How can a small protein hold on to a surface made largely of β-strands? The site considered here, on a protein-L-isoaspartate(D-aspartate) O-methyltransferase from a bioreactor metagenome, mixes backbone groups that can form hydrogen bonds with both greasy and polar side chains. A binder has to accommodate them all at once, and ours is a nanobody (VHH).

Target sequence: MAELLLGAPLVKTEGLGRVLEIGTGCGYQAAVLGRIAKEVYTIERLRALHEKARDNLRPLRLTNVHLILGDGMQGYPKGAPYAAVISAAGGEKLPEQWCDQLAVGGRLVAPMAGPDGKQVLLVVDKTAVGLKQTILEAVNFVPLKSGVA

Starting nanobody: QVQLQESGGGLVQAGGSLRLSCAASGGTSSIKIMAWFRQAPGKAREFAAGIAGIGGLTDYEDSVKGRFTISRDNAKNTMYLQMNSLKPEDTAVYYCAAENGTTFFVREFDSDYAYWGKGTQVTVSS

Modelled complex:
Amino acid sequence: MAELLLGAPLVKTEGLGRVLEIGTGCGYQAAVLGRIAKEVYTIERLRALHEKARDNLRPLRLTNVHLILGDGMQGYPKGAPYAAVISAAGGEKLPEQWCDQLAVGGRLVAPMAGPDGKQVLLVVDKTAVGLKQTILEAVNFVPLKSGVA
Amino acid sequence: QVQLQESGGGLVQAGGSLRLSCAASGGTSSIKIMAWFRQAPGKAREFAAGIAGIGGLTDYEDSVKGRFTISRDNAKNTMYLQMNSLKPEDTAVYYCAAENGTTFFVREFDSDYAYWGKGTQVTVSS
Repeated sequence: MAELLLGAPLVKTEGLGRVLEIGTGCGYQAAVLGRIAKEVYTIERLRALHEKARDNLRPLRLTNVHLILGDGMQGYPKGAPYAAVISAAGGEKLPEQWCDQLAVGGRLVAPMAGPDGKQVLLVVDKTAVGLKQTILEAVNFVPLKSGVA
Repeated sequence: QVQLQESGGGLVQAGGSLRLSCAASGGTSSIKIMAWFRQAPGKAREFAAGIAGIGGLTDYEDSVKGRFTISRDNAKNTMYLQMNSLKPEDTAVYYCAAENGTTFFVREFDSDYAYWGKGTQVTVSS
């Protein structure tokens, strides 16, 4: 999923700036994002996972990764606007707050339930004239990065 | 082929409400965006509201924001337009439109939609 963020127009011209991750989990993707983004804000609603991620990330000394305990459905306005928003999980509806906090030229990537119940990957590009959506079905998921394991 | 059937139009007093429905059938799993357009007498057909099938993002023409609410029931393949605080200038034929592309804007020009209903008349009397 992080690979798709590198295709955003803002990222291609200005690099991966401020990133919001919804669902920190164990901290793995936050650490990856911290190596390529200027700032990472990652939010986790479950205290046990938040504390596990903090412990996992501590030895990496990534000063640009900000761990937040809270409800990610509202995004994180204090860090907005974001060049990229990435979610580890999605429901039936994409929160409008995530798109509102996206910078023009920025990209959001989130898994969503498709019409047949299968998971799809939703890519949203914010443009000056609106939100452009691209739907990637599971068979169309292609890892874009090489050399990153 | 996708087929669209509107219902719920009629005559209503200014300040009143109507709810339009658009039932979709035939290949509906391919529909990625749906919208309502309206055409007042002597005017071009214009976008009123749109909704994405996945993620549920919406957009509205400025003149209907706050009064109209678009929604979609994916299990029934039916889109709705709740129209409140209706005004005489809302009088128009309302068309349901759909598109099956995998890349789209929530608000598109009418030439970007492949499938259209026959329309339903809404008349708002003063």

Every verdict on binding comes from a predicted interface, so structures and outcomes alike are computed, not measured. Numbering runs sequentially along each chain rather than by an antibody scheme, and residues are the binder's unless marked as the target's.

At the start, CDR3 lies along a target strand, with T102 and F104 making backbone hydrogen bonds to target I135 and Q133. In CDR2, I54 and L57 rest on mostly nonpolar side chains. Each design applies one or more swaps to the best so far, the incumbent, and its swaps are kept only if it does better.

## Design 1: S29N

What happens when a CDR1 serine becomes asparagine?

Result: Predicted affinity is about the same, and the incumbent stays. Either small polar residue only grazes target P115, so there seems to be little to gain or lose.

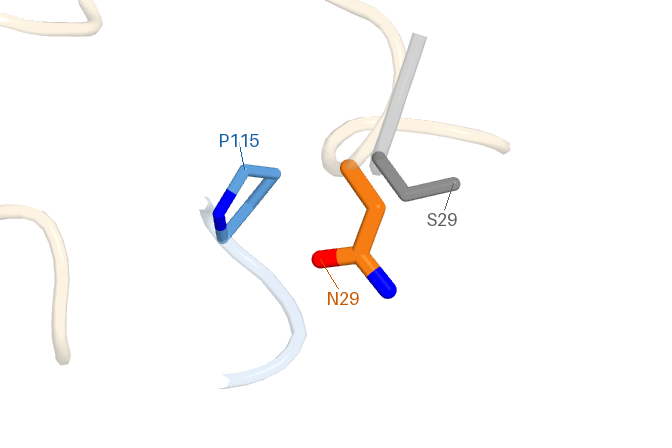
S29N beside target P115, with the old side chain gray, the new one orange and the target blue. Each close-up shows one of several predicted models, with close polar atoms joined by dashes; some don't hold up in repeat predictions, and the text doesn't count them.

## Design 2: A52S

Does adding a hydroxyl to this CDR2 alanine help?

Result: The swap is predicted to weaken binding. A52 lightly brushes target Q133, while the serine variant has no reliable docking. A hydroxyl may be costly to bury here, but the contacts cannot confirm that.

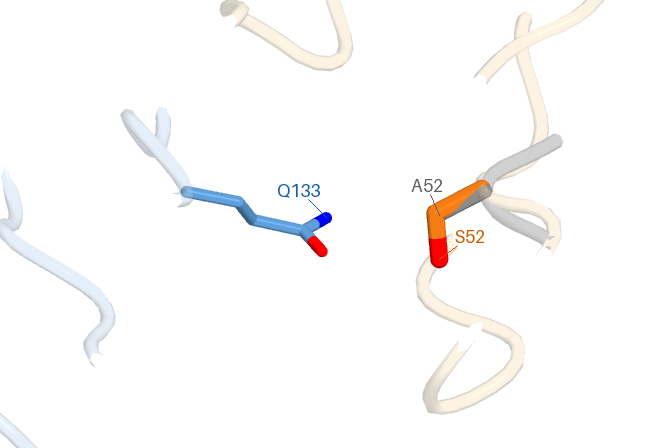
A52S near target Q133.

## Design 3: G55Q and F104V

How does glutamine in CDR2 fare alongside valine in CDR3?

Result: This is a large predicted loss. In the incumbent, G55 makes a backbone hydrogen bond to target L94, and F104 lies against target Q133 and I135. The variant cannot be placed with confidence. Losing glycine's flexibility or the aromatic ring could each be responsible.

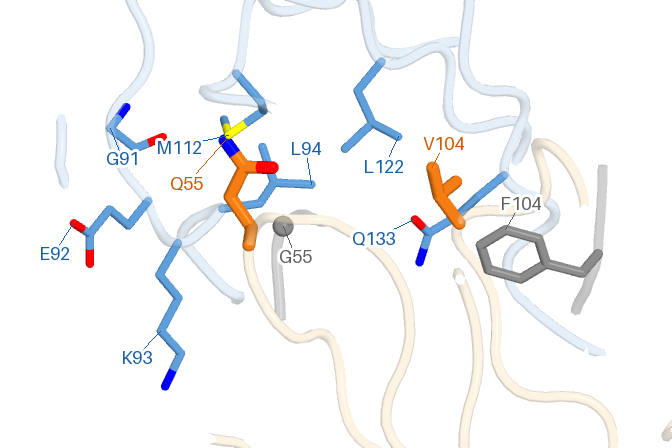
G55Q and F104V laid onto the incumbent's pose, with target residues including L94, M112 and Q133.

## Design 4: G56N and T103N

What if CDR2 and CDR3 each receive an asparagine?

Result: The design underperforms in silico. G56 has no lasting contact, whereas T103 leans on target K132 and hydrogen-bonds to target T134. That makes T103N a plausible cause, but the variant's pose is uncertain and the swaps cannot be separated.

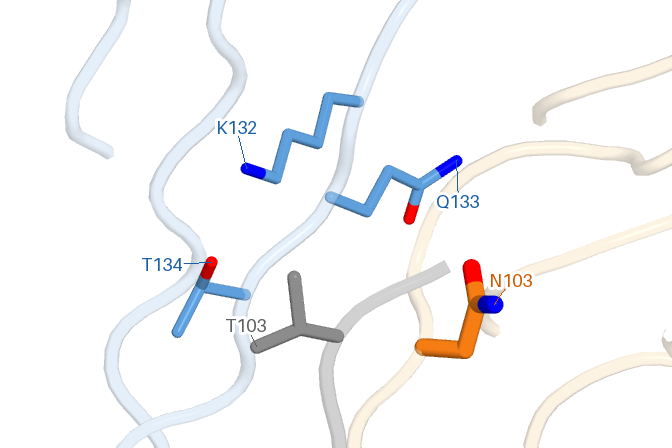
T103N laid onto the incumbent's pose, by target K132, Q133 and T134.

## Design 5: I54L and F104Q

Can leucine replace its isomer in CDR2 while glutamine replaces a CDR3 ring?

Result: Predicted affinity is far lower. I54 normally nestles among target M112, P115, V120 and I135. This variant reshapes that side chain, makes position 104 polar and yields no dependable pose. Either swap might spoil nonpolar packing.

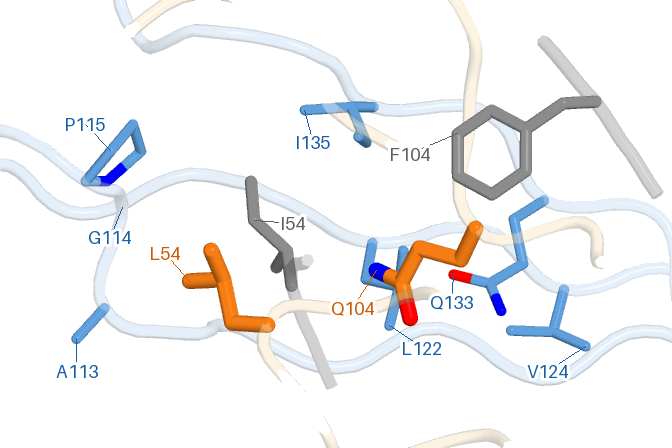
I54L and F104Q laid onto the incumbent's pose, with target residues including P115, L122, Q133 and I135.

## Design 6: G55K and F104D

What do a positive charge in CDR2 and a negative one in CDR3 do?

Result: By the model, this design is much less likely to bind. Both original residues hydrogen-bond to the target backbone, and the variant finds no convincing fit. Stripping water from charges so close to the target may be expensive, though neither swap is isolated.

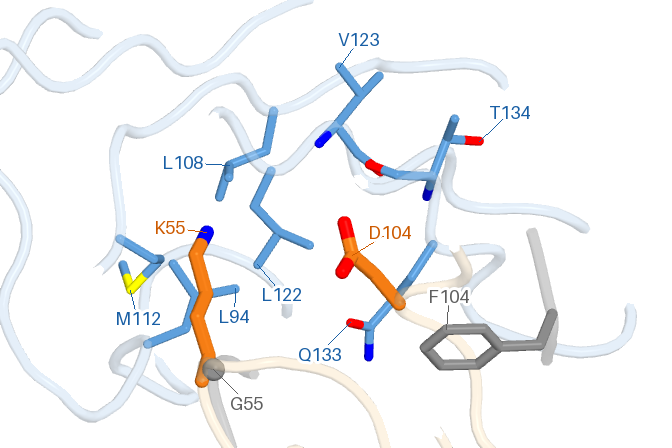
G55K and F104D laid onto the incumbent's pose, with target residues including L94, M112, L122 and Q133.

## Design 7: A52H

How does histidine compare with alanine at this CDR2 position?

Result: It brings a large predicted loss. The light touch on target Q133 gives way to an unresolved pose. With serine also worse, the position seems to prefer something small and nonpolar.

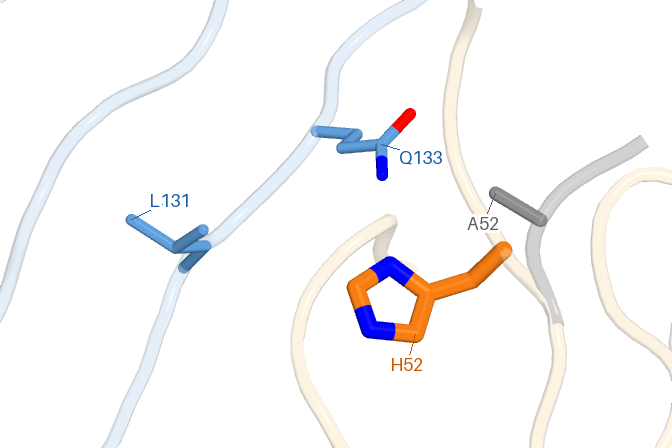
A52H laid onto the incumbent's pose, near target L131 and Q133.

## Design 8: F104L

What does leucine do in place of this CDR3 phenylalanine?

Result: It is predicted to weaken binding sharply. The ring that lies on target Q133 and I135 is gone, and no trustworthy pose emerges. This lone swap suggests that greasiness is not enough and that the ring's size or flat shape matters.

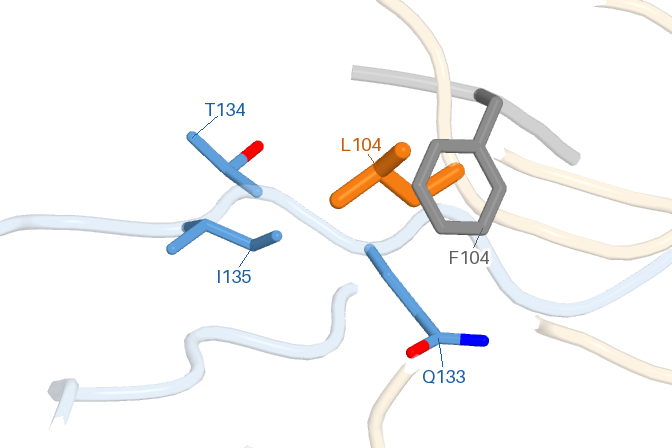
F104L with target Q133, T134 and I135.

## Design 9: L57W

Does a bigger hydrophobic residue suit this part of CDR2?

Result: The design underperforms badly in silico. L57 fits against target L94 and Q133, but with tryptophan the docking is uncertain. The rigid indole may need more room than is available.

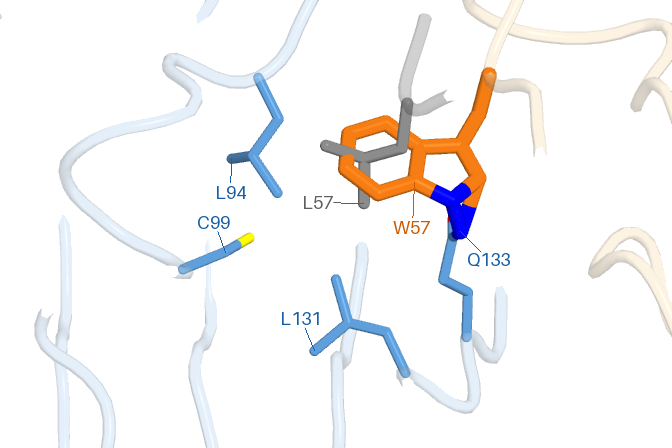
L57W with target L94, C99, L131 and Q133.

## Design 10: V106L

Does a bigger hydrophobic residue suit this part of CDR3?

Result: Predicted affinity is higher, and V106L joins the incumbent. Valine only skims target L131 and Q133. Leucine presses against target L131 and gains a backbone hydrogen bond to it, while F105 gives up its own contact there. The swap appears to extend CDR3's pairing with the target strand.

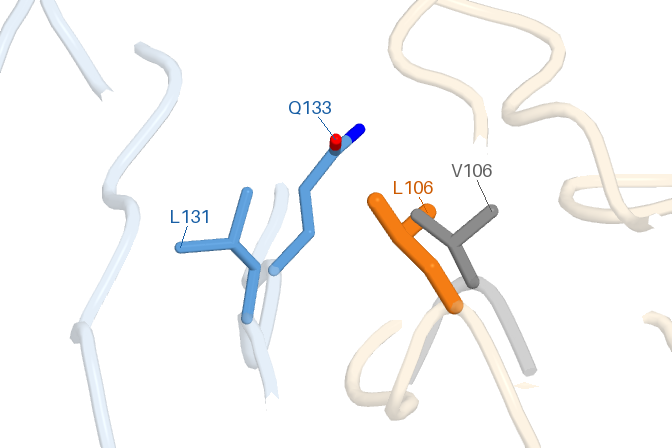
V106L with target L131 and Q133.

## Design 11: F104L

With L106 in place, how does leucine fare at position 104?

Result: Again the predicted loss is large. The ring's packing against target Q133 and I135 is removed, and the model settles on no clear pose. The new hold nearby apparently cannot compensate.

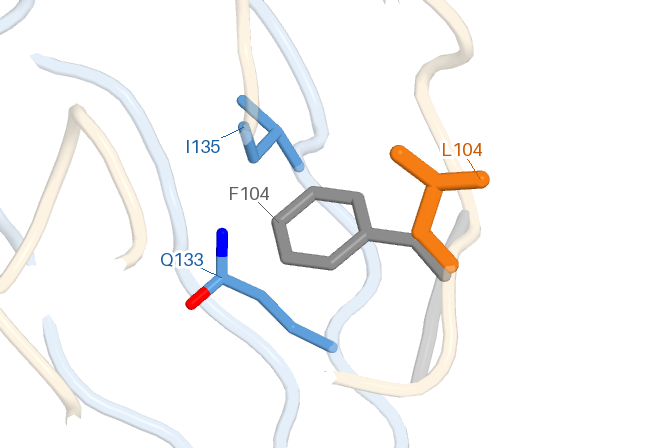
F104L with target Q133 and I135.

## Design 12: F105Y

What does a hydroxyl on this CDR3 ring change?

Result: It is predicted to strengthen binding, and Y105 is kept. Both rings rest on target T127 and K132, so the contacts do not explain the gain. Tyrosine may simply suit these partly polar neighbours.

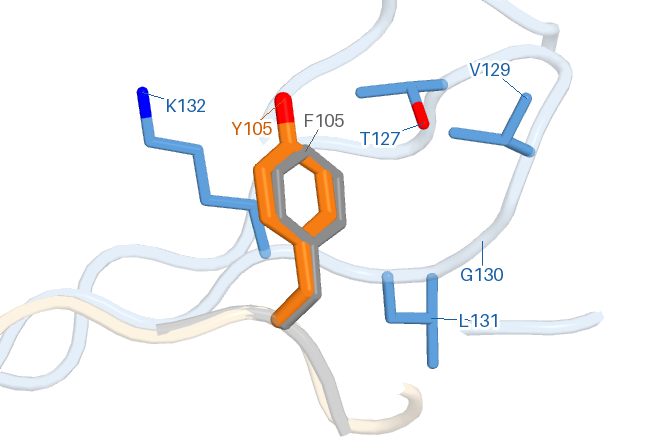
F105Y with target T127, V129, G130, L131 and K132.

## Design 13: R107H

What follows from trading a CDR3 arginine for histidine?

Result: Predicted affinity is lower, so R107 stays. Neither residue touches the target consistently. An effect through charge or loop shape is possible, but unproven.

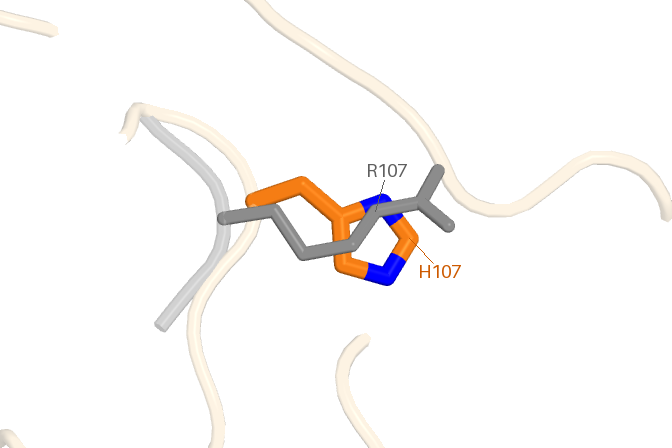
R107H, with no target residue close enough to draw.

## Design 14: K32N and N100L

How does asparagine in CDR1 combine with leucine in CDR3?

Result: The pair outperforms the incumbent in silico, and both swaps carry forward. N32 lies against target I135 as K32 does, and position 100 has no stable contact in either form. The contacts reveal neither the reason nor which swap matters.

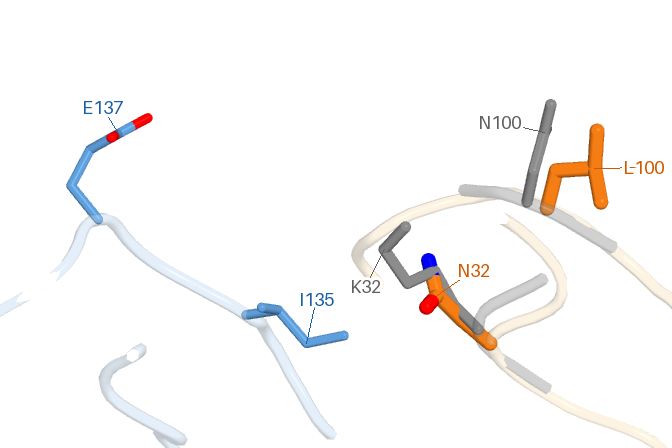
K32N and N100L with target I135 and E137.

## Design 15: L106W

What happens if position 106 grows again, to tryptophan?

Result: Predicted affinity is far lower, and leucine stays. W106 still touches target L131 but loses the backbone hydrogen bond. I54 parts from target V120 and L122, and Y105 leaves target T127 while gaining a hydrogen bond to target K132. The bulk seems to shift both loops, suggesting that leucine is near the preferred size.

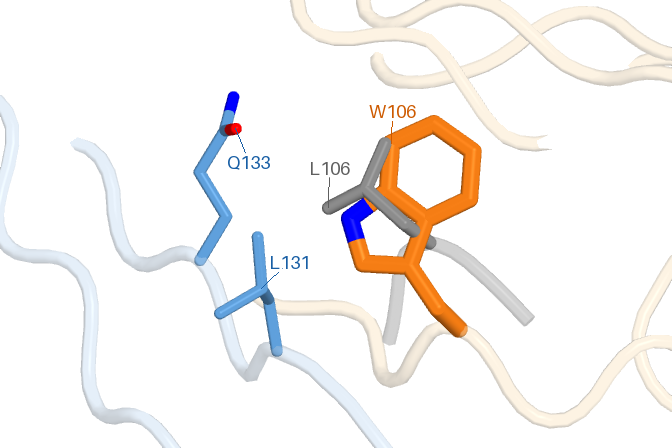
L106W with target L131 and Q133.

## Design 16: F104Y

What does a hydroxyl do on the ring at position 104?

Result: By the model, the design is less likely to bind. Y104 keeps the backbone bond and packing with target Q133, adds another hydrogen bond to it and touches target I135. These contacts do not explain the loss, though the hydroxyl may cost more to desolvate than it repays.

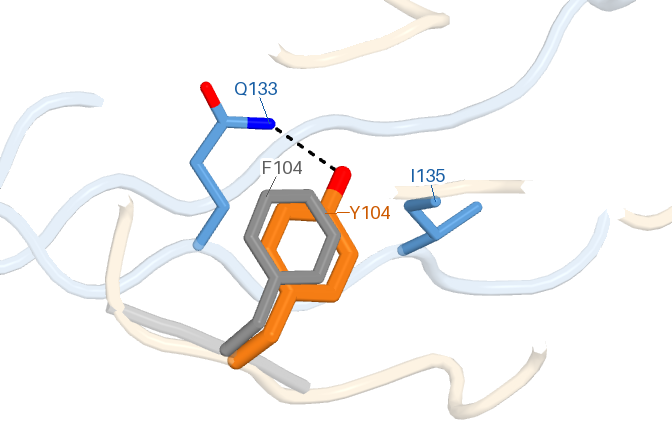
F104Y with target Q133 and I135.

## Design 17: G53V and F109R

How does valine in CDR2 fare alongside arginine in CDR3?

Result: This is a predicted gain, and both swaps are kept. Neither position holds a lasting target contact before or after, and I54 loses its contact with target M112. An indirect effect on loop shape is conceivable, but neither swap can be credited alone.

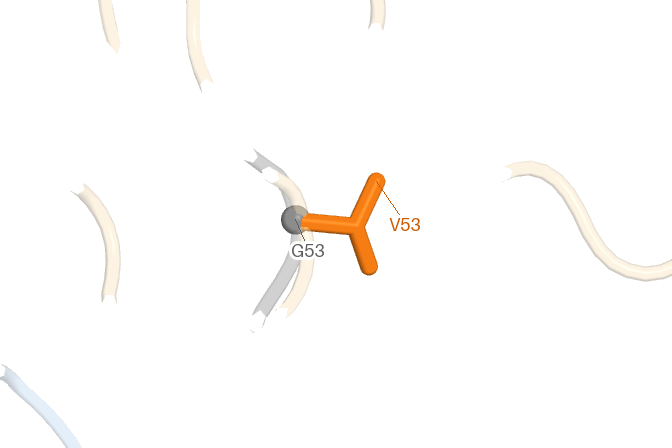
G53V, with no target residue close enough to draw.

## What the predictions favor

Design 17 is the overall best, carrying K32N, G53V, N100L, F105Y, V106L and F109R. Its predicted affinity is far higher than the starting design's, and its interface is modelled with confidence.

Final sequence: QVQLQESGGGLVQAGGSLRLSCAASGGTSSINIMAWFRQAPGKAREFAAGIAVIGGLTDYEDSVKGRFTISRDNAKNTMYLQMNSLKPEDTAVYYCAAELGTTFYLRERDSDYAYWGKGTQVTVSS

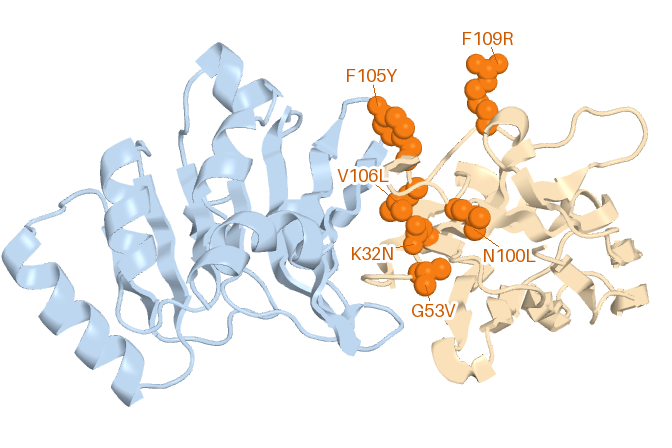
The final complex, with the target pale blue, the binder pale orange and side chains that differ from the start as orange spheres.

The predictions favor a CDR3 that pairs backbone to backbone with the target strand, through T102, F104 and L106 opposite target I135, Q133 and L131. Among the residues tried, they prefer phenylalanine at 104, tyrosine at 105 and leucine at 106. T103 adds a hydrogen bond to target T134.

CDR2 supplies aliphatic packing, with I54 on target P115, V120, L122 and I135, and L57 on target L94, C99 and V124. G55 bonds to the backbone of target L94. Keeping I54, G55 and T103 looks prudent, although each is changed only alongside another swap.

The predictions disfavor serine or histidine in place of A52, tryptophan at 57 or 106, histidine at 107 and, most consistently, removing the aromatic ring at 104.